The binder covered a surface of bacterial ribosome-binding factor A made up of a charge-rich helix near the N terminus and the neighbouring edge of a β-sheet. Every structure and binding effect described here was computed, and none was measured.

Target sequence: MMTHRKERVSSLILREVSEIIERDLQDPRLGFVTVTGVKITSDLRHATIFITVHGTEEERKETLAVLNSARGYIRREFGRRVRLKYTPEIDFEYDNTFEEMERINKLFESLEENGG

Starting nanobody: EVQLLESGGGLVQPGGSLRLSCAASGRSDSILVLAWFRQAPGKERELVSEIDDNGRITYADSVKGRFTISRDNSKNTLYLQMNSLKPEDTAVYYCNAIVVIDDIVRLYWGQGTLVTVSS

Structure prediction before any mutation:
């Protein structure tokens, strides 16, 4: 019952913020953004929204800066669409899971060659 | 991580039926929502139906009474039975999952399966 509250709010943020970025946030500086995950604090007051951006590292940094500068607008639009008792503050971060796995895979390949 | 593989799309006459399947594989701590979305040519992607981890089911008004969502937890497979199909049901249908992995709620999409309803 209460054990799903964080997850339910997180899934709601994930869906609504994705839609806001895709359909309502018309900033020409934004790259191709995908929301990949949400983590929320236990008190439901702060949410970290993970994103990926197709493009160069500089484009990723610029897009992240634009999204974080627009946090207030995105939070207000989310709050209008979803009637939560308390609308959480939001922050955007890169989801670098793919890059971490690629590094780990290359490390394992190196160890196998040296071990052989 | 989770992979979703849809099947069952095709060409059908108005009034016909199709059953879509979505096989989910990969590791997650829990599955919160399984859903079908569709995107018709020139339109935005829209929710068709979803089932949550409490068994609560939601349908878009346009498909109520004609479509039935179900899941087989033993096979991690989501189904959409589509009856009384209409030309406006023509779309690419996507499987969607919202899951928990390491205290992070994540969303996954399948590649989609095309449904064409033609007179």

Residues are numbered sequentially along each chain, without an antibody numbering scheme. The nanobody's third binding loop, CDR3, supplied most of the initial contacts. Each mutant was built on the running best, at first the starting design, and only improvements were carried forward.

## Mutant 1: Asn96Tyr, Ile98Leu

In CDR3, Asn96 had grazed target Arg15, and Ile98 had packed against it. This variant was predicted to bind less strongly. It could not be placed reliably on the target, perhaps because a bulky ring and a differently branched neighbour fitted poorly around the arginine.

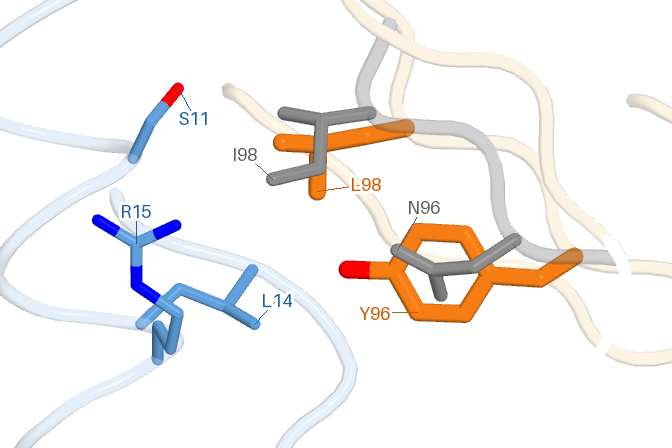
Ile98Leu and Asn96Tyr near target Ser11, Leu14 and Arg15, with old side chains gray, new ones orange and target residues blue. Throughout, dashed lines are the polar contacts of just the one model drawn; the description keeps to bonds found in a majority of the models.

## Mutant 2: Ala35Lys, Asp103Phe

Ala35 in CDR1 had brushed target Arg15, while Asp103 in CDR3 had formed a salt bridge with target Lys6. Predicted affinity worsened sharply, and no dependable binding geometry emerged. A positive charge beside Arg15 and the loss of a negative one beside Lys6 could both have contributed.

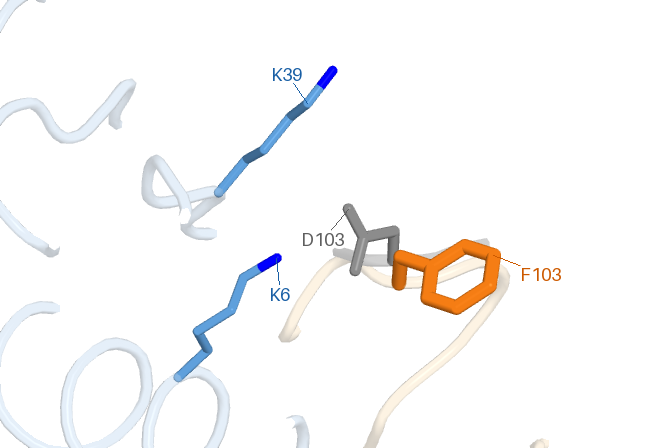
Asp103Phe beside target Lys6 and Lys39.

## Mutant 3: Asn96Pro, Arg106Met

Asn96 had lightly touched target Arg15, and Arg106 in CDR3 had paired with target Asp95. As modelled, the changes left complex formation about unaffected.

Pro96 made no lasting contact, and Met106 skimmed target Leu14, Thr36 and Gly37. The binder shifted, losing Asp103's bridge to target Lys6 and moving Ile98 from target Arg15 to Glu7. New packing by Leu32 and Asp52 on target His4 and Arg8 may have compensated.

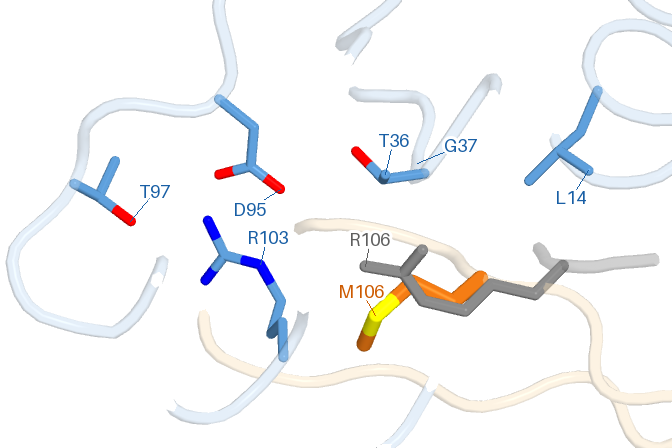
Arg106Met near target Leu14, Thr36, Gly37 and Asp95.

## Mutant 4: Val100Ile, Asp103Leu

Val100 in CDR3 had rested against target Glu7, and Asp103 had paired with target Lys6. Predicted binding was far down, with no reliable placement. Both hydrophobic replacements of Asp103 had now accompanied large losses, suggesting that its charge mattered, although neither was tested alone.

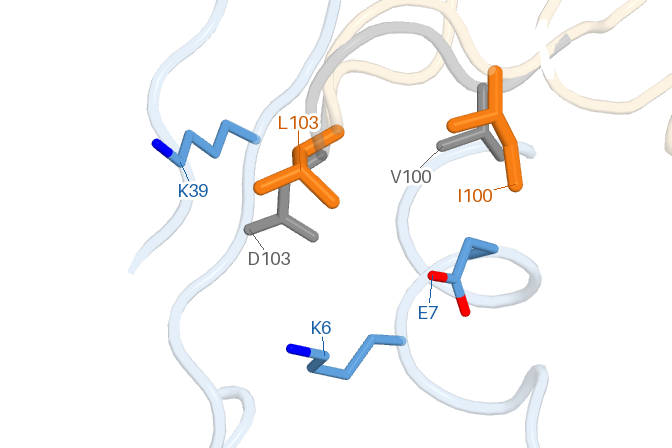
Asp103Leu and Val100Ile near target Lys6, Glu7 and Lys39.

## Mutant 5: Asp53His, Val105Tyr

Asp53 in CDR2 had grazed target His4. Val105 in CDR3 had lain against target Glu7, Ser10 and Ser11, its backbone hydrogen-bonded to that of target Val38. The modelled interface bound better, and this mutant became the running best.

His53 hydrogen-bonded to Glu7. Tyr105 kept the backbone bond and covered target Lys6, Glu7 and Ser10, while Val100 left Glu7. Either the ring's reach along the helix or the removal of an acid near Glu7 could have helped.

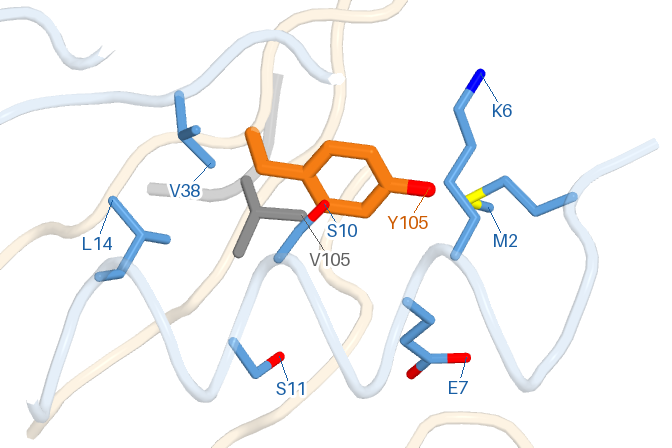
Val105Tyr among target Lys6, Glu7, Ser10, Ser11 and Val38.

## Mutant 6: Ile98Ser, Ile104Leu

Ile98 had packed against target Ser11, Leu14 and Arg15, and Ile104 against target Lys39 and Phe50 on the sheet. This variant was predicted to bind much less strongly.

Ser98 lost steady contact, and Leu104 met target Gly37 and Phe50. Tyr105 slid from target Lys6 toward Ser11 and Leu14, and His53 lost its hydrogen bond. Small, polar serine plausibly left the helix poorly covered, though leucine may have shared the blame.

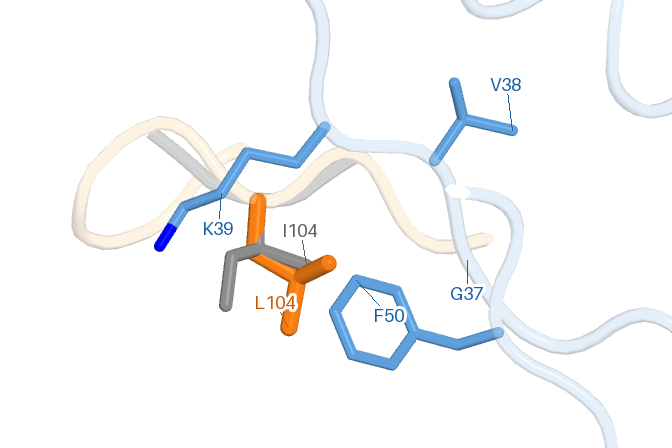
Ile104Leu beside target Gly37, Lys39 and Phe50.

## Mutant 7: Ile104Arg, Tyr105Phe

Ile104 had contacted target Lys39 and Phe50, while Tyr105 had linked the target's helix and Val38. The changes were predicted to disfavor complex formation.

The binder docked differently, with Arg104 grazing target Leu84 and Phe105 among target Val9, Leu12, Leu44, Phe78 and Leu84. Repulsion between arginine and Lys39 may have discouraged the original arrangement, but the lost hydroxyl was not tested separately.

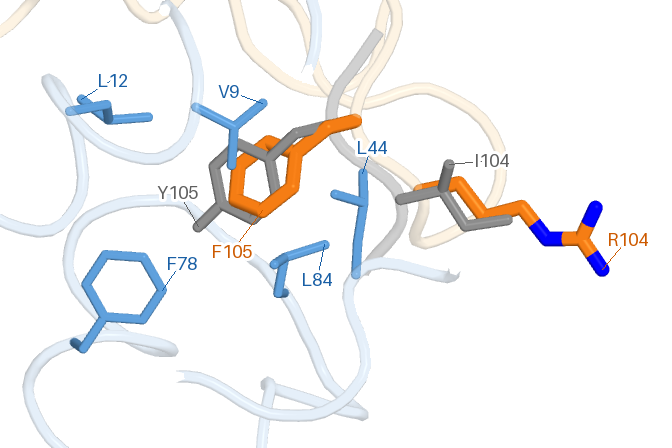
Tyr105Phe and Ile104Arg near target Val9, Leu12, Leu44, Phe78 and Leu84, with the old binder laid onto the new pose.

## Mutant 8: Asp52Tyr, Asn96Asp

In the running best, Asp52 of CDR2 had no regular partner, and Asn96 hydrogen-bonded to target Arg15. Computed binding was roughly flat. Tyr52 stayed unengaged, and Asp96 formed a salt bridge with Arg15. The cost of stripping water from a charge may have cancelled the added attraction.

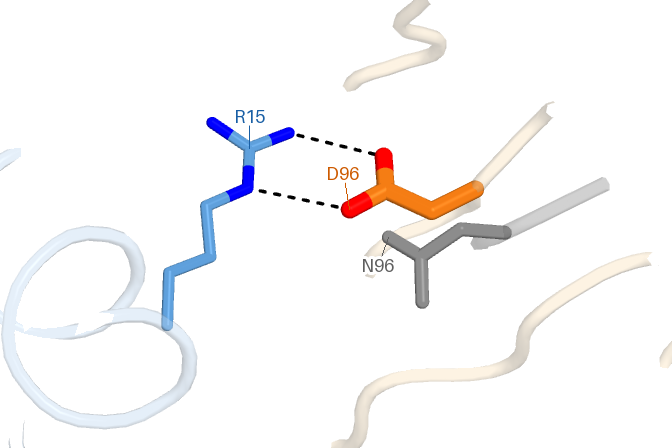
Asn96Asp beside target Arg15.

## Mutant 9: Asn54Leu, Asp103Ile

Asn54 in CDR2 had hydrogen-bonded to target His4, and Asp103 had paired with target Lys6. The modelled interface bound worse. Neither new residue held a contact. Hydrocarbon side chains could replace neither polar interaction, and either loss might have mattered.

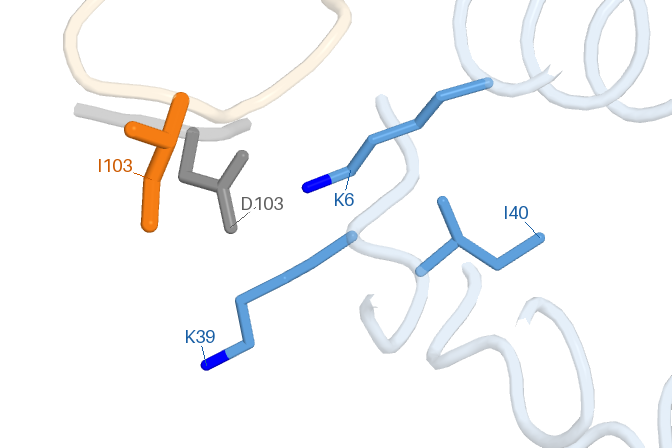
Asp103Ile near target Lys6, Lys39 and Ile40.

## Mutant 10: Asn54Thr, Asp103Glu, Tyr105His, Arg106Leu

Asn54, Asp103 and Arg106 had bonded to target His4, Lys6 and Asp95 respectively, and Tyr105 had lain along the helix. Expected affinity worsened greatly, and the binder's position became uncertain. Keeping an acid at position 103 was thus insufficient in this combination, though no single change could be blamed.

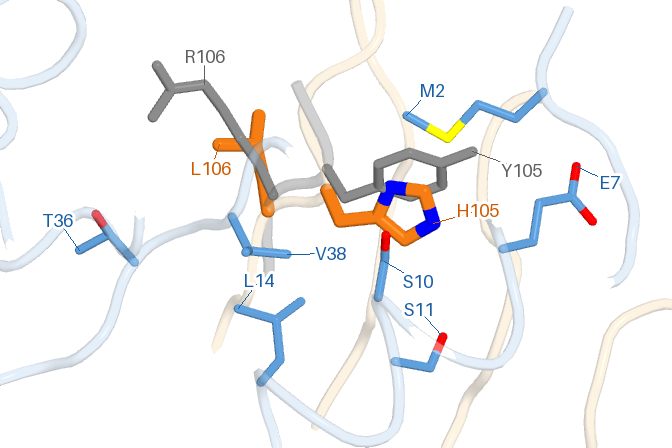
Tyr105His and Arg106Leu near target Glu7, Ser10, Thr36 and Val38.

## Mutant 11: Asn54Asp, Leu107Met

Asn54 had bonded to target His4. Leu107 in CDR3 had touched target Leu14 and shared a backbone hydrogen bond with target Thr36. As modelled, the changes favored complex formation, and both joined the running best.

Met107 packed against Leu14 and also target Arg15, although the backbone bond was not seen. Its longer, flexible side chain may have fitted the helix better. Asp54 had no steady partner, suggesting that the His4 bond was dispensable.

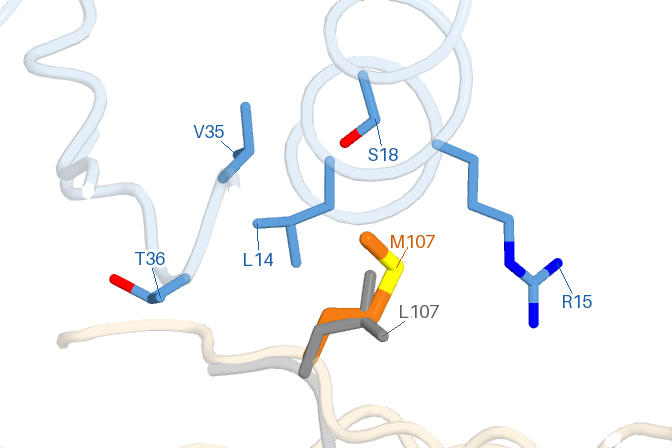
Leu107Met beside target Leu14, Arg15 and Thr36.

## Mutant 12: Val33Ile, Ile101His

Val33 in CDR1 had just reached target Arg15, and Ile101 in CDR3 had made no consistent contact. Predicted binding stayed about level. Ile33 brushed target Ser11 and Arg15, and His101 remained free, so both probably contributed little.

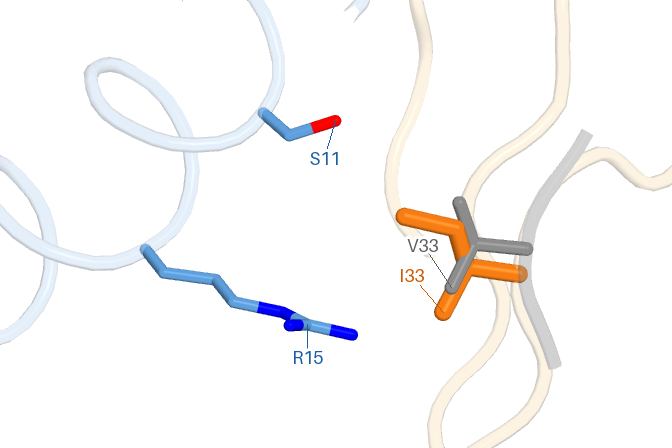
Val33Ile near target Ser11 and Arg15.

## Mutant 13: Glu50Gln, Ile98Thr, Asp103Trp, Arg106Leu

Salt bridges had joined Glu50 of CDR2 to target Arg15, Asp103 to target Lys6 and Lys39, and Arg106 to target Asp95. Ile98 had rested on the helix. The modelled interface bound far worse, with no trustworthy arrangement. Removing these charge pairs while shrinking a packing residue probably took away too much support.

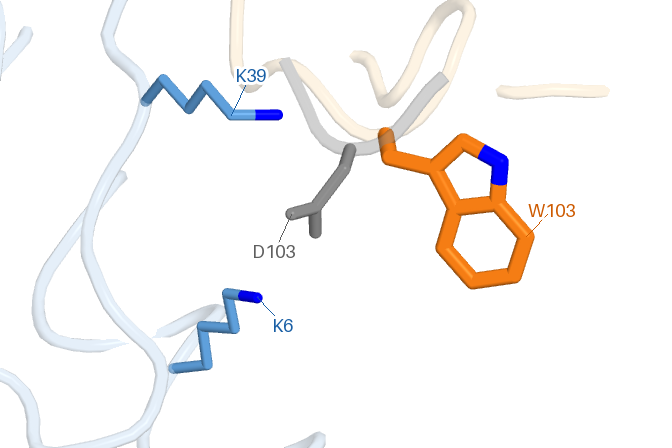
Asp103Trp beside target Lys6 and Lys39, with the variant laid onto the earlier design's pose.

## Mutant 14: Ala35Glu, Arg56Ser

Ala35 had grazed target Arg15, while Arg56 in CDR2 had lacked a steady contact. This variant was predicted to bind far less strongly.

Ser56 also stayed unengaged. Glu35 formed a salt bridge with Arg15, but Asn96 and Ile98 lost their hold on that arginine. Since both lysine and glutamate at position 35 accompanied large losses, crowding seemed a likelier cause than charge.

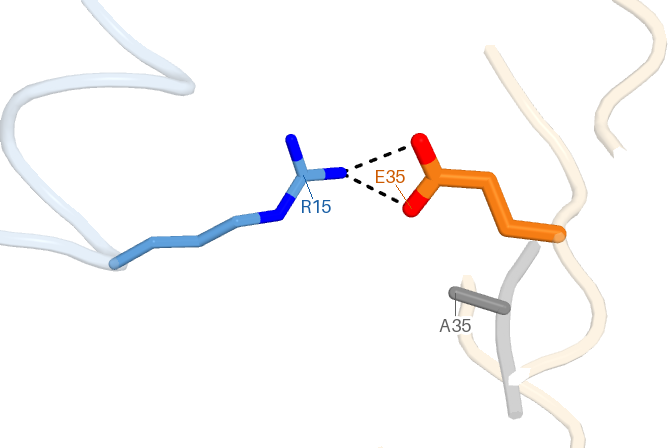
Ala35Glu beside target Arg15.

## Mutant 15: Val33Ile, His53Lys, Arg56Gly, Val99Ala

Val33 had brushed target Arg15, and His53 had hydrogen-bonded to target Glu7. Arg56 and Val99 had no stable partners. Predicted affinity improved, and all four changes entered the running best.

Ile33 lightly touched target Ser11 and Arg15, and the other new residues made no lasting contact. The contacts did not explain the gain.

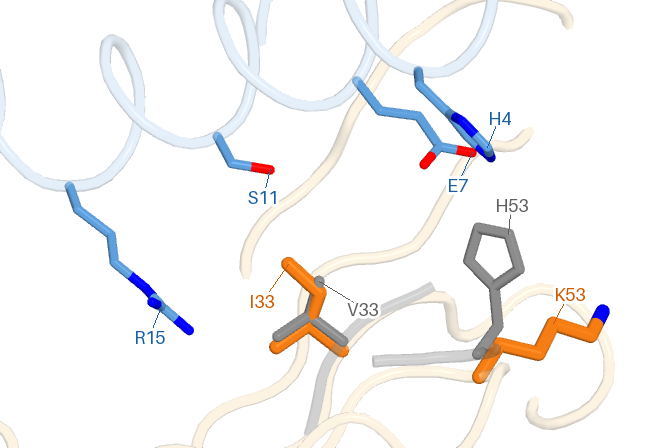
His53Lys and Val33Ile near target His4, Glu7, Ser11 and Arg15.

## Mutant 16: Ile104Ser, Tyr105Glu

Ile104 had packed against target Lys39 and Phe50, and Tyr105 against target Lys6, Glu7 and Ser10. The changes were predicted to disfavor complex formation by a wide margin. No reliable complex emerged, plausibly because two packing surfaces disappeared and an acid arrived beside Glu7.

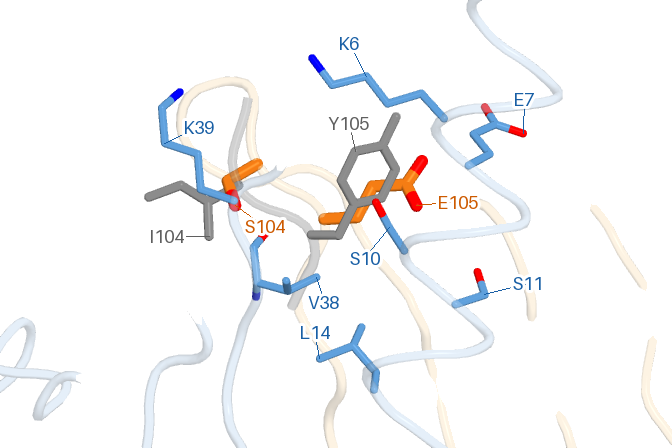
Tyr105Glu and Ile104Ser near target Lys6, Glu7, Ser10 and Lys39, with the variant laid onto the earlier design's pose.

## The final design and its target

Mutant 15 was the overall best, with a confidently modelled interface and far better predicted binding than the start. It carried Val33Ile, Asp53Lys (by way of histidine), Asn54Asp, Arg56Gly, Val99Ala, Val105Tyr and Leu107Met.

Final sequence: EVQLLESGGGLVQPGGSLRLSCAASGRSDSILILAWFRQAPGKERELVSEIDKDGGITYADSVKGRFTISRDNSKNTLYLQMNSLKPEDTAVYYCNAIAVIDDIYRMYWGQGTLVTVSS

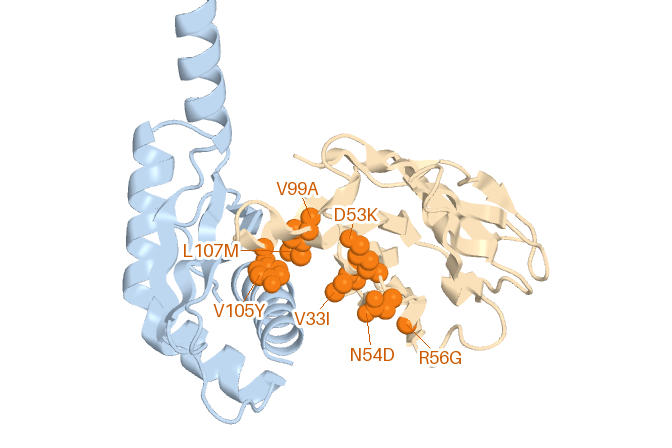
The final complex, with the target pale blue, the binder pale orange and side chains that differ from the start as orange spheres.

The predictions favored a CDR3 that spanned helix and sheet with hydrophobic or aromatic side chains. Ile98 and Met107 covered target Leu14 and Arg15, Tyr105 lay over target Lys6, Glu7 and Ser10, and Ile104 met target Lys39 and Phe50. The backbones of Tyr105 and Met107 bonded to the target strand at Val38 and Thr36.

They also favored complementary polar groups around this packing: Asp103 for target Lys6 and Lys39, Glu50 and Asn96 for target Arg15, and Arg106 for target Asp95, although one mutant lost that last pair without a clear penalty. In the framework, Phe37 touched target Arg15 and Arg45 paired with target Glu22, but neither was varied.

Because changes always came in groups, lessons about single positions remained inferences. The predictions argued against hydrophobic replacements for Asp103, small polar or charged residues at packing positions 98, 104 and 105, and long, charged side chains in place of Ala35, even one that offered a new salt bridge.